Designing a nanobody against a bacterial GIY-YIG domain-containing protein

The target is a bacterial GIY-YIG domain-containing protein: MAYSVYILKSKIDGNLYIGQTENISRRLEAHFEGHVKSTKNRRPLTLVHIEHFDSRSEAMRREKEIKRISSKDFKRRLRKRSFG

The starting binder is a nanobody, numbered sequentially along its chain: QVQLQESGGGLVQAGGSLRLSCVASGRGATLENFVWFRQAPGKERKFVAAIYYGEEYYAESVKGRFTISRDNAKNTVHLQMNSLKPEDTAVYYCHSHTPSSDEDYWGKGTQVTVSS

Modelled complex:
Amino acid sequence: MAYSVYILKSKIDGNLYIGQTENISRRLEAHFEGHVKSTKNRRPLTLVHIEHFDSRSEAMRREKEIKRISSKDFKRRLRKRSFG
Amino acid sequence: QVQLQESGGGLVQAGGSLRLSCVASGRGATLENFVWFRQAPGKERKFVAAIYYGEEYYAESVKGRFTISRDNAKNTVHLQMNSLKPEDTAVYYCHSHTPSSDEDYWGKGTQVTVSS
Repeated sequence: MAYSVYILKSKIDGNLYIGQTENISRRLEAHFEGHVKSTKNRRPLTLVHIEHFDSRSEAMRREKEIKRISSKDFKRRLRKRSFG
Repeated sequence: QVQLQESGGGLVQAGGSLRLSCVASGRGATLENFVWFRQAPGKERKFVAAIYYGEEYYAESVKGRFTISRDNAKNTVHLQMNSLKPEDTAVYYCHSHTPSSDEDYWGKGTQVTVSS
């Protein structure tokens, strides 16, 4: 699967960041090292979820779906799914 | 309730190898996801490698040289570090997050020093 939707949690504000990428390793590195403007000042960041997709359209749709969920509701859903 | 303990650090010559271990213990210590970070003196903490439900992710600077793996039976994650360079010198930290309780755990770190 060539596309990923991922979720980071900020230790500073406790809120989530949802993103989509074709290269999860490079994107995680960029976030953790302060090279992504939207999360630079929210570090430290914790990786809390990853999902993989075969197409960009599926990943984009999933990213939008997740962004509509409140962070409290999403954290509850994450706990129930046991994605560790 | 969960404690992470790193081990396996030390002094090694450039080109050498080290194997780090991170053991999770305590109540509820069955953890699925681990991240290795490293921090050199005076520098920010940097991502090294992650394992998420058996999937492995690596920083570009270590790809091909380091391997993260998990021993499910022992609740342990390893970082095999080959072809070590002086730039790999840092304190290495193990981190895990539990989605069920939304908690983060950190180890105290293990020093790796690579001399030329």

Nothing here is measured in a laboratory; every structure and outcome is a computed prediction.

The first step puts Y52I into the binder's CDR2, and predicted affinity falls sharply. The original Tyr52 lies against the target's strand at Val48, His49 and Ile50 and hydrogen-bonds to His49. Isoleucine reaches only Leu47 and Ile50 and has no polar group to offer, which probably explains the loss. The starting design remains the baseline.

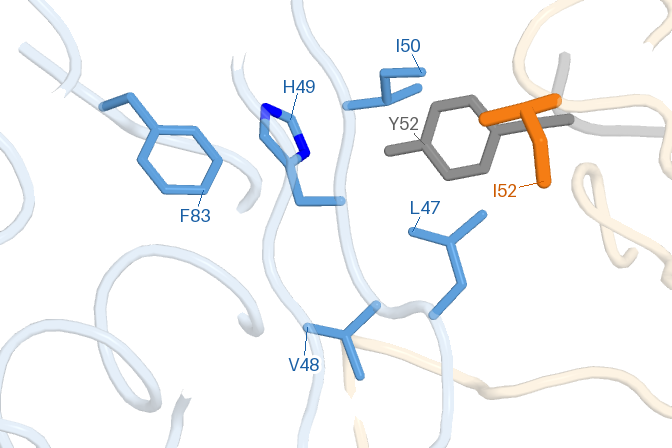
Y52I beside target Leu47, Val48, His49 and Ile50, with the old side chain gray, the new one orange and target residues blue. These views use one predicted model apiece and draw its polar contacts as dashes; the discussion ignores those that don't recur across predictions.

The modeled complex suggests that Y53K, also in CDR2, tightens binding. Neither tyrosine nor lysine makes steady contact with the target, so the effect may be indirect. Elsewhere, binder Asn33 gains a hydrogen bond to the backbone of target Leu47, and the backbone of binder Asp102 gains one to target Lys9, while binder Asp104 loses its bond to target Thr46. Y53K joins the baseline.

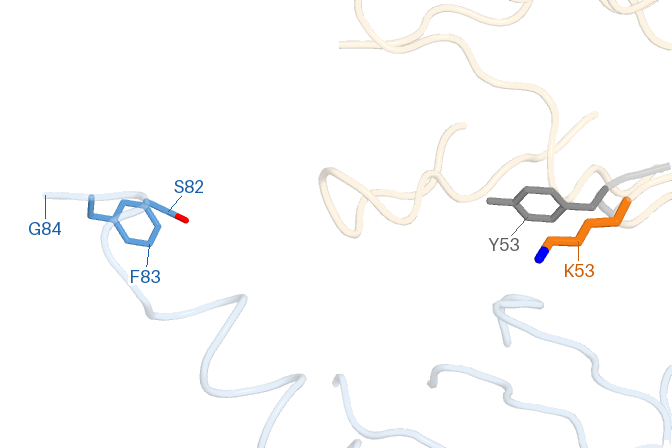
Y53K near target Ser82, Phe83 and Gly84.

According to the prediction, Y52I on this new baseline makes the binder much worse at holding the target. Tyr52 hydrogen-bonds to target His49 and rests against it and Ile50, whereas the isoleucine variant cannot be placed reliably at all. The need for tyrosine seems to persist, and it stays.

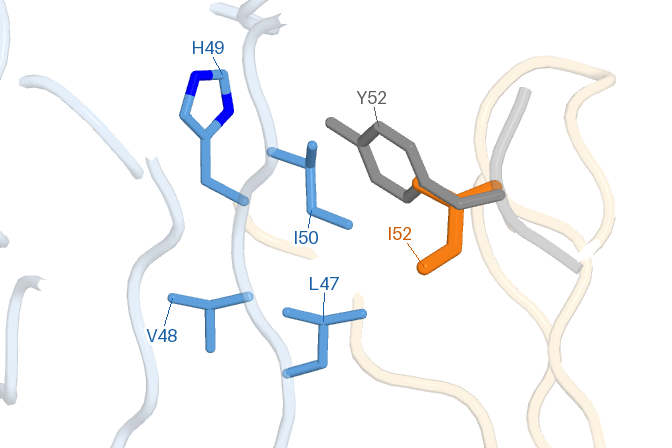
Y52I with target Leu47, Val48, His49 and Ile50.

D104N in CDR3 produces much looser predicted binding than the baseline. Asp104 forms a salt bridge with target Lys11, but asparagine only grazes target Thr46, and the backbone bond from binder Asp102 to target Lys9 also disappears. Because the two side chains are nearly the same shape, the missing negative charge is the likely cause. Asp104 is retained.

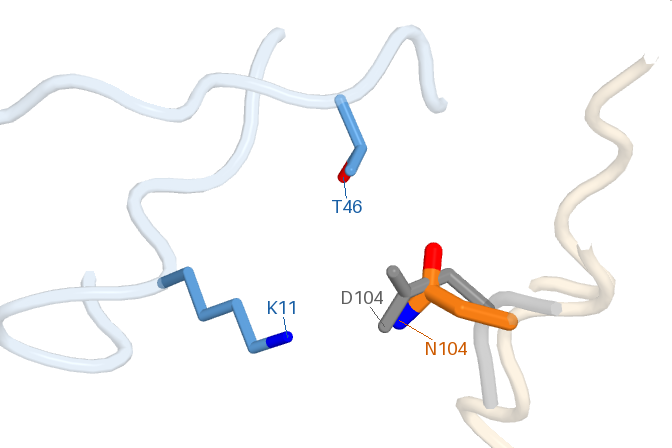
D104N beside target Lys11 and Thr46.

With A59Q in CDR2, the binder is expected to bind less tightly. Alanine just brushes Glu29 on a target helix, while glutamine settles against it. The added contact does not explain the decline, but it shows that touching more of the target need not help. Ala59 stays.

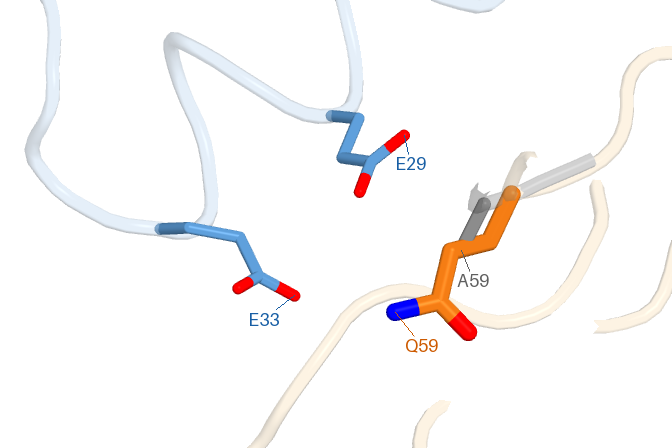
A59Q near target Glu29 and Glu33.

When you put N33L/Y57D/Y58F/D104N into the binder, predicted affinity drops steeply. The variant has no trustworthy placement on the target. In the baseline, binder Asn33 bonds to the target's Leu47 backbone, and Tyr57 covers the target's Ile24, Ser25 and Ile50 while bonding to its His52. The Tyr58 backbone bonds to target Ser25, and Asp104 pairs with target Lys11. D104N is already costly alone, so the effect of the others is unknown. None is kept.

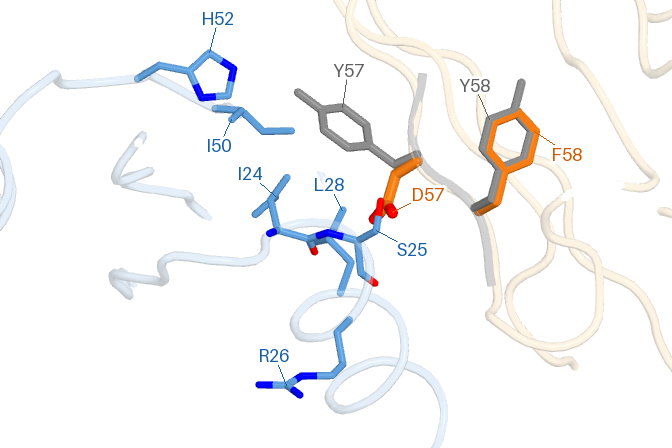
Y57D and Y58F, laid onto the earlier design's pose, with target Ile24, Ser25, Arg26, Leu28, Ile50 and His52.

The model suggests that E55D in CDR2 leaves binding essentially unchanged. The shorter aspartate keeps the hydrogen bond to target His52, although it no longer lies against that residue. Binder Tyr57 takes up that packing, and binder Asp104 engages target Thr46. Either acid appears to serve, and the baseline keeps Glu55.

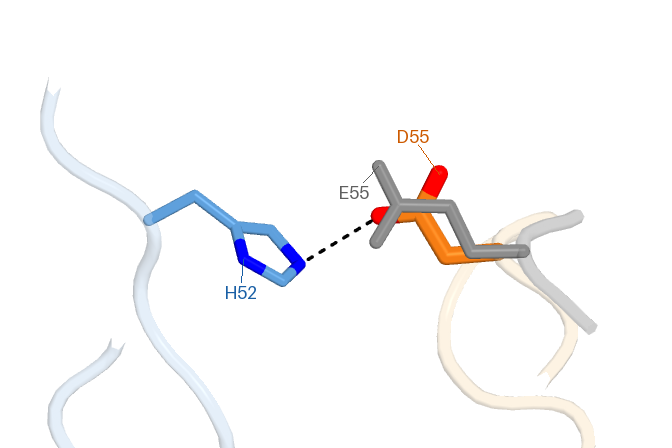
E55D beside target His52.

H97Y in CDR3 is predicted to make the binder better at holding the target. Both rings sit against Thr46 and Val48 on the target's strand, and binder Asp104 now also leans on Thr46. With the partners unchanged, a plausible reading is that the larger, less polar ring covers this patch more fully. H97Y is carried forward.

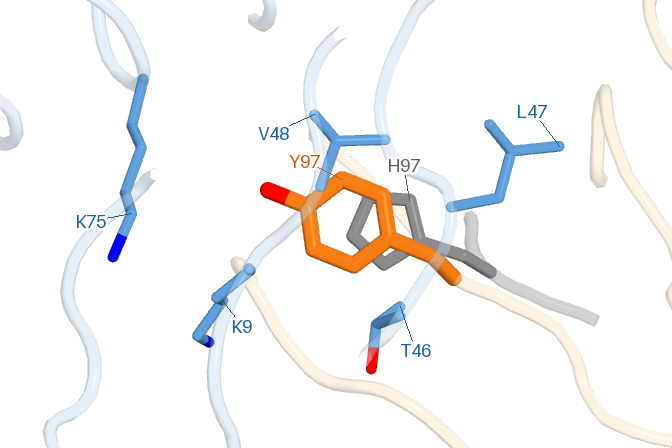
H97Y with target Lys9, Thr46, Leu47, Val48 and Lys75.

P99A in CDR3, compared with the updated baseline, produces roughly equivalent modeled binding. Alanine touches the target's helical Leu78 just as proline does, so a small nonpolar group may be enough. A salt bridge between binder Glu60 and target Arg26 is lost, as is the packing of binder Asp104 against target Thr46, at little apparent cost. Pro99 remains.

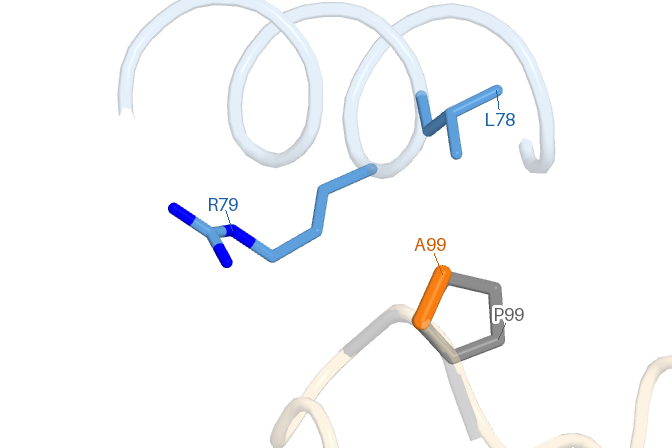
P99A near target Leu78 and Arg79.

With E32D/N33S/T98S/S100L, the binder is expected to bind more tightly. In CDR1, Glu32 only skims target Arg81, whereas Asp32 hydrogen-bonds to target Ser82. Ser33 preserves the bond to the target's Leu47 backbone and also nestles against that residue. In CDR3, position 98 has no steady contact either way, while Leu100 trades serine's faint touch on target Arg79 for hydrophobic contact with target Phe83. No single substitution can take the credit, and all four enter the baseline.

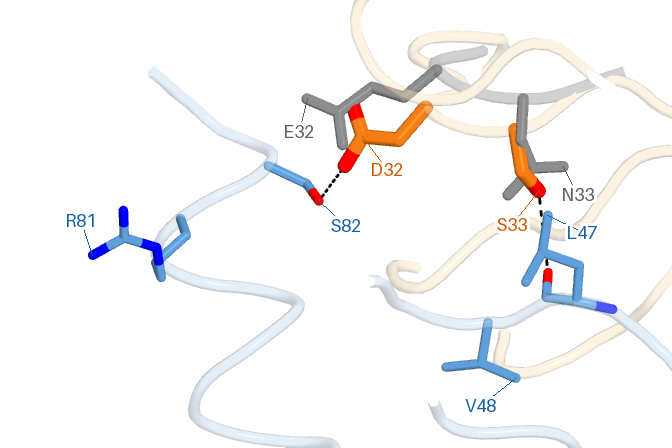
N33S and E32D with target Leu47, Val48, Arg81 and Ser82.

Put Y97W/P99Q/D102G/D104L into CDR3, and predicted affinity falls a long way. Trp97 still covers target Thr46 and Val48, and Gln99 keeps target Leu78 but loses Ser82. Gly102 retains the backbone bond to target Lys9 without the salt bridges to Lys9 and Lys75. Leu104 touches target Lys11 but cannot pair with its charge. That echoes D104N, although the causes cannot be separated here. The baseline is unchanged.

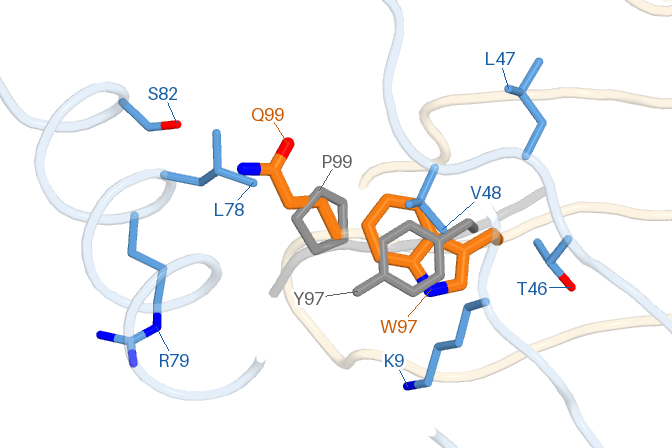
Y97W and P99Q with target Lys9, Thr46, Val48, Leu78 and Ser82.

The modeled complex indicates that Y97S greatly loosens binding. Serine reaches target Thr46 but no longer Val48. Other contacts go too, including binder Val35 with target Leu47 and binder Leu100 with target Phe83. Together with H97Y, this suggests that a large ring both covers the strand and supports the surrounding interface. Tyr97 stays.

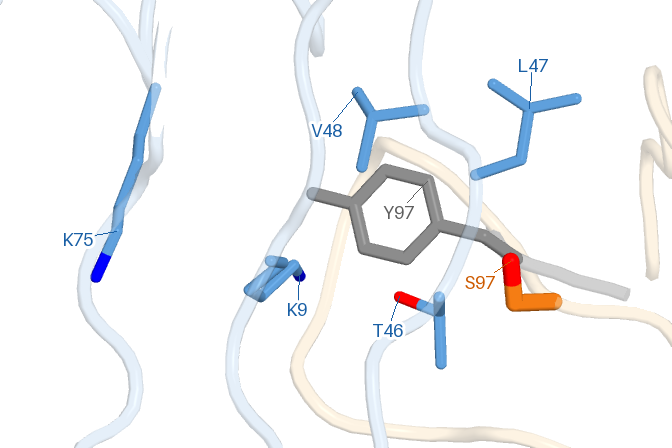
Y97S with target Lys9, Thr46, Leu47, Val48 and Lys75.

According to the prediction, Y52L/Y58S/A59K/H95L makes the binder worse at holding the target. Leu52 contacts target Leu47, His49 and Ile50 but lacks tyrosine's hydrogen bond. Ser58 keeps the backbone bond to target Ser25, and Leu95 in CDR3 touches target Thr46 as histidine does. Lys59 adds salt bridges to target Glu29 and Glu33, while binder Glu60 loses its backbone bond to Glu29. The new charge pairs evidently do not outweigh the costs, and the set is dropped.

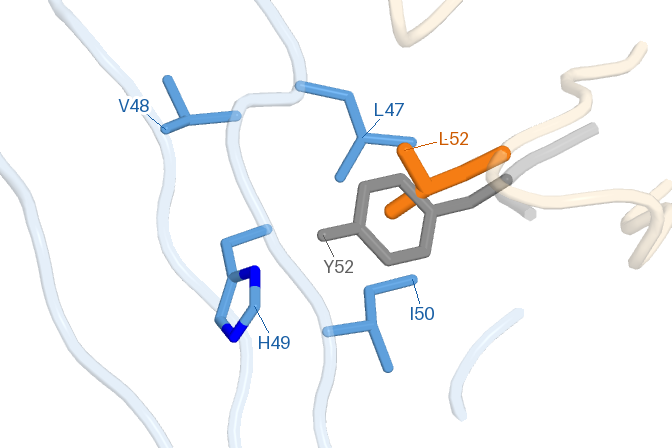
Y52L beside target Leu47, Val48, His49 and Ile50.

Y52K/Y57R/Y97F/L100R produces far looser computed binding than the baseline. The binder docks differently: Lys52 and Arg57 move to target Met1, with Lys52 also bonding to the target's His52 backbone. Phe97 shifts to target His49 and Glu51, and Arg100 has no steady partner. Replacing several packing side chains with positive charges plausibly undoes the original fit, but the move prevents judging any one substitution. The baseline stands.

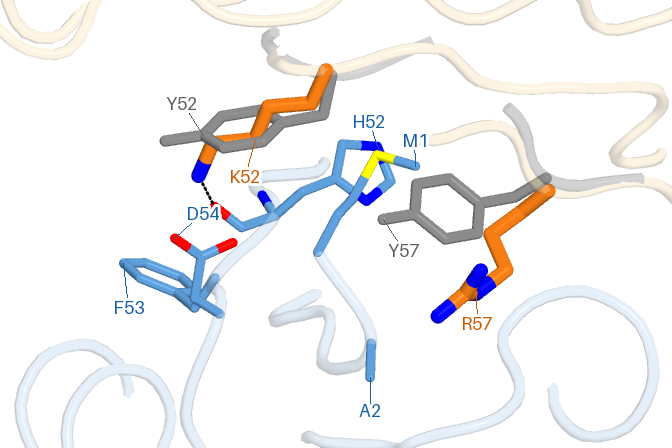
Y57R and Y52K, with the old binder laid onto the new pose, near target Met1, Ala2, His52, Phe53 and Asp54.

With S33Y in CDR1, the binder is expected to hold on less tightly. Tyrosine keeps serine's packing and hydrogen bond at target Leu47, but the surroundings change. Binder Val35, Tyr57 and Leu100 lose interactions with target Leu47, His52 and Phe83, respectively, while binder Asp32 and Tyr52 gain polar ones with target Arg81 and Ile50. The bulky ring may nudge its neighbors out of place. Ser33 is kept.

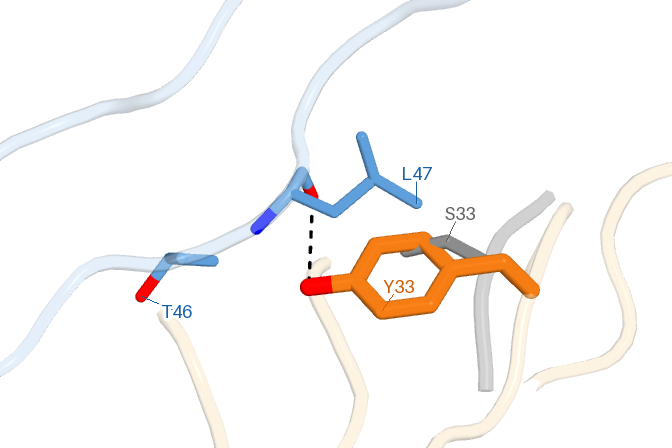
S33Y beside target Thr46 and Leu47.

When you put D102F into CDR3, predicted affinity holds about level. The backbone bond to target Lys9 survives, but the salt bridges to Lys9 and Lys75 give way to a ring lying along target Lys75, Leu78 and Arg79. Binder Asp32 gains a salt bridge to target Arg81, and binder Leu100 leaves target Phe83. Packing seems able to stand in for charge at this position. With no clear gain, Asp102 remains.

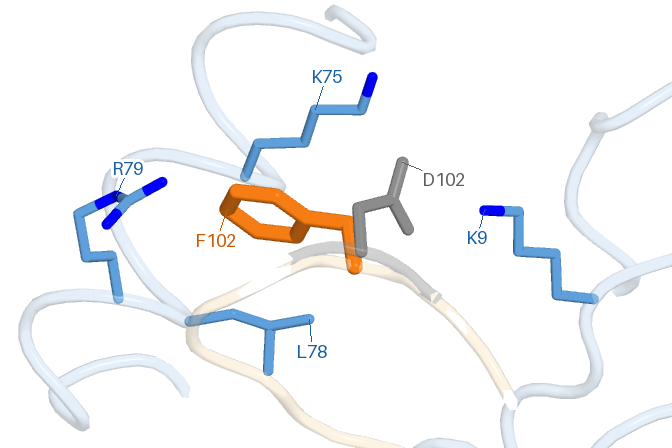
D102F with target Lys9, Lys75, Leu78 and Arg79.

The model suggests that A50L/Y57T/Y58F/Y97H loosens binding substantially. In CDR2, Leu50 fills out against target Phe32 and Leu47, but binder Ser33 and Val35 lose their hold on Leu47. Thr57 keeps target Ser25 and Leu28 while giving up Ile24, Ile50 and His52, and Phe58 lacks the backbone bond to Ser25. His97 still meets target Thr46 and Val48 but reverses an earlier gain. Any of these could contribute, and none is adopted.

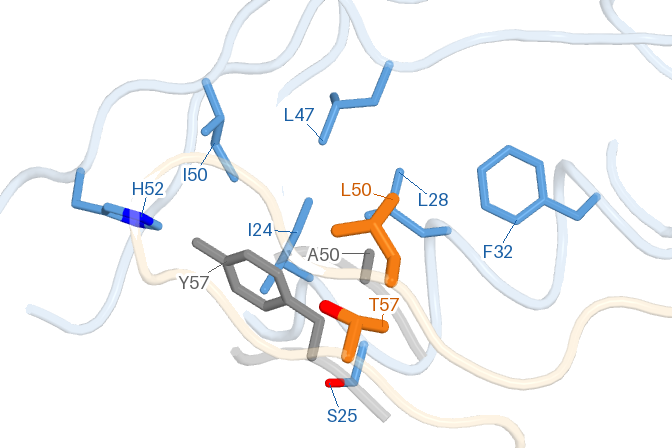
Y57T and A50L with target Ile24, Ser25, Leu28, Phe32, Leu47, Ile50 and His52.

The best design overall carries E32D/N33S/Y53K/H97Y/T98S/S100L. It has a confidently modeled interface and is predicted to bind far better than the start.

Its sequence is: QVQLQESGGGLVQAGGSLRLSCVASGRGATLDSFVWFRQAPGKERKFVAAIYKGEEYYAESVKGRFTISRDNAKNTVHLQMNSLKPEDTAVYYCHSYSPLSDEDYWGKGTQVTVSS

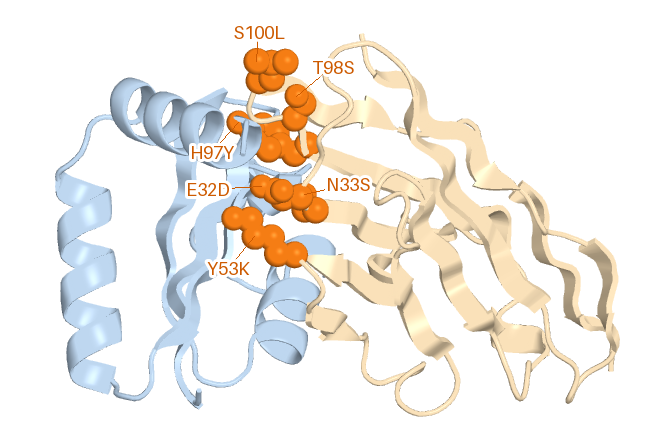
The whole final complex, with the target pale blue, the binder pale orange and side chains that differ from the start as orange spheres.

The predictions favor a binder that covers the target's strand from Thr46 to His52 with aromatic side chains. Binder Tyr52 supplies packing and a hydrogen bond at target His49, and Tyr97 covers target Thr46 and Val48. Tyr57 spans the strand and the neighboring helix, though it is only ever changed alongside other residues. Framework Phe37 and Phe47 meet target Phe32 throughout the starting and final models but are untested.

Among the charges, the clearest preference is for an acid at binder position 104, facing target Lys11. Position 102 accepts aspartate or phenylalanine, position 55 either acid, and position 99 proline or alanine. Small residues are favored at binder positions 33 and 59. Lys53 helps for reasons its contacts do not reveal, and it ends up near the like charge of target Arg81. Asp32 and Leu100, which reach target Ser82 and Phe83, are supported only as part of a group.

The predictions argue against isoleucine at binder position 52, shrinking 97, neutralizing 104 and adding bulk at 33 or 59. They also give no reason to trade the tyrosine contacts for positive charges, or to assume that an extra contact means a better design.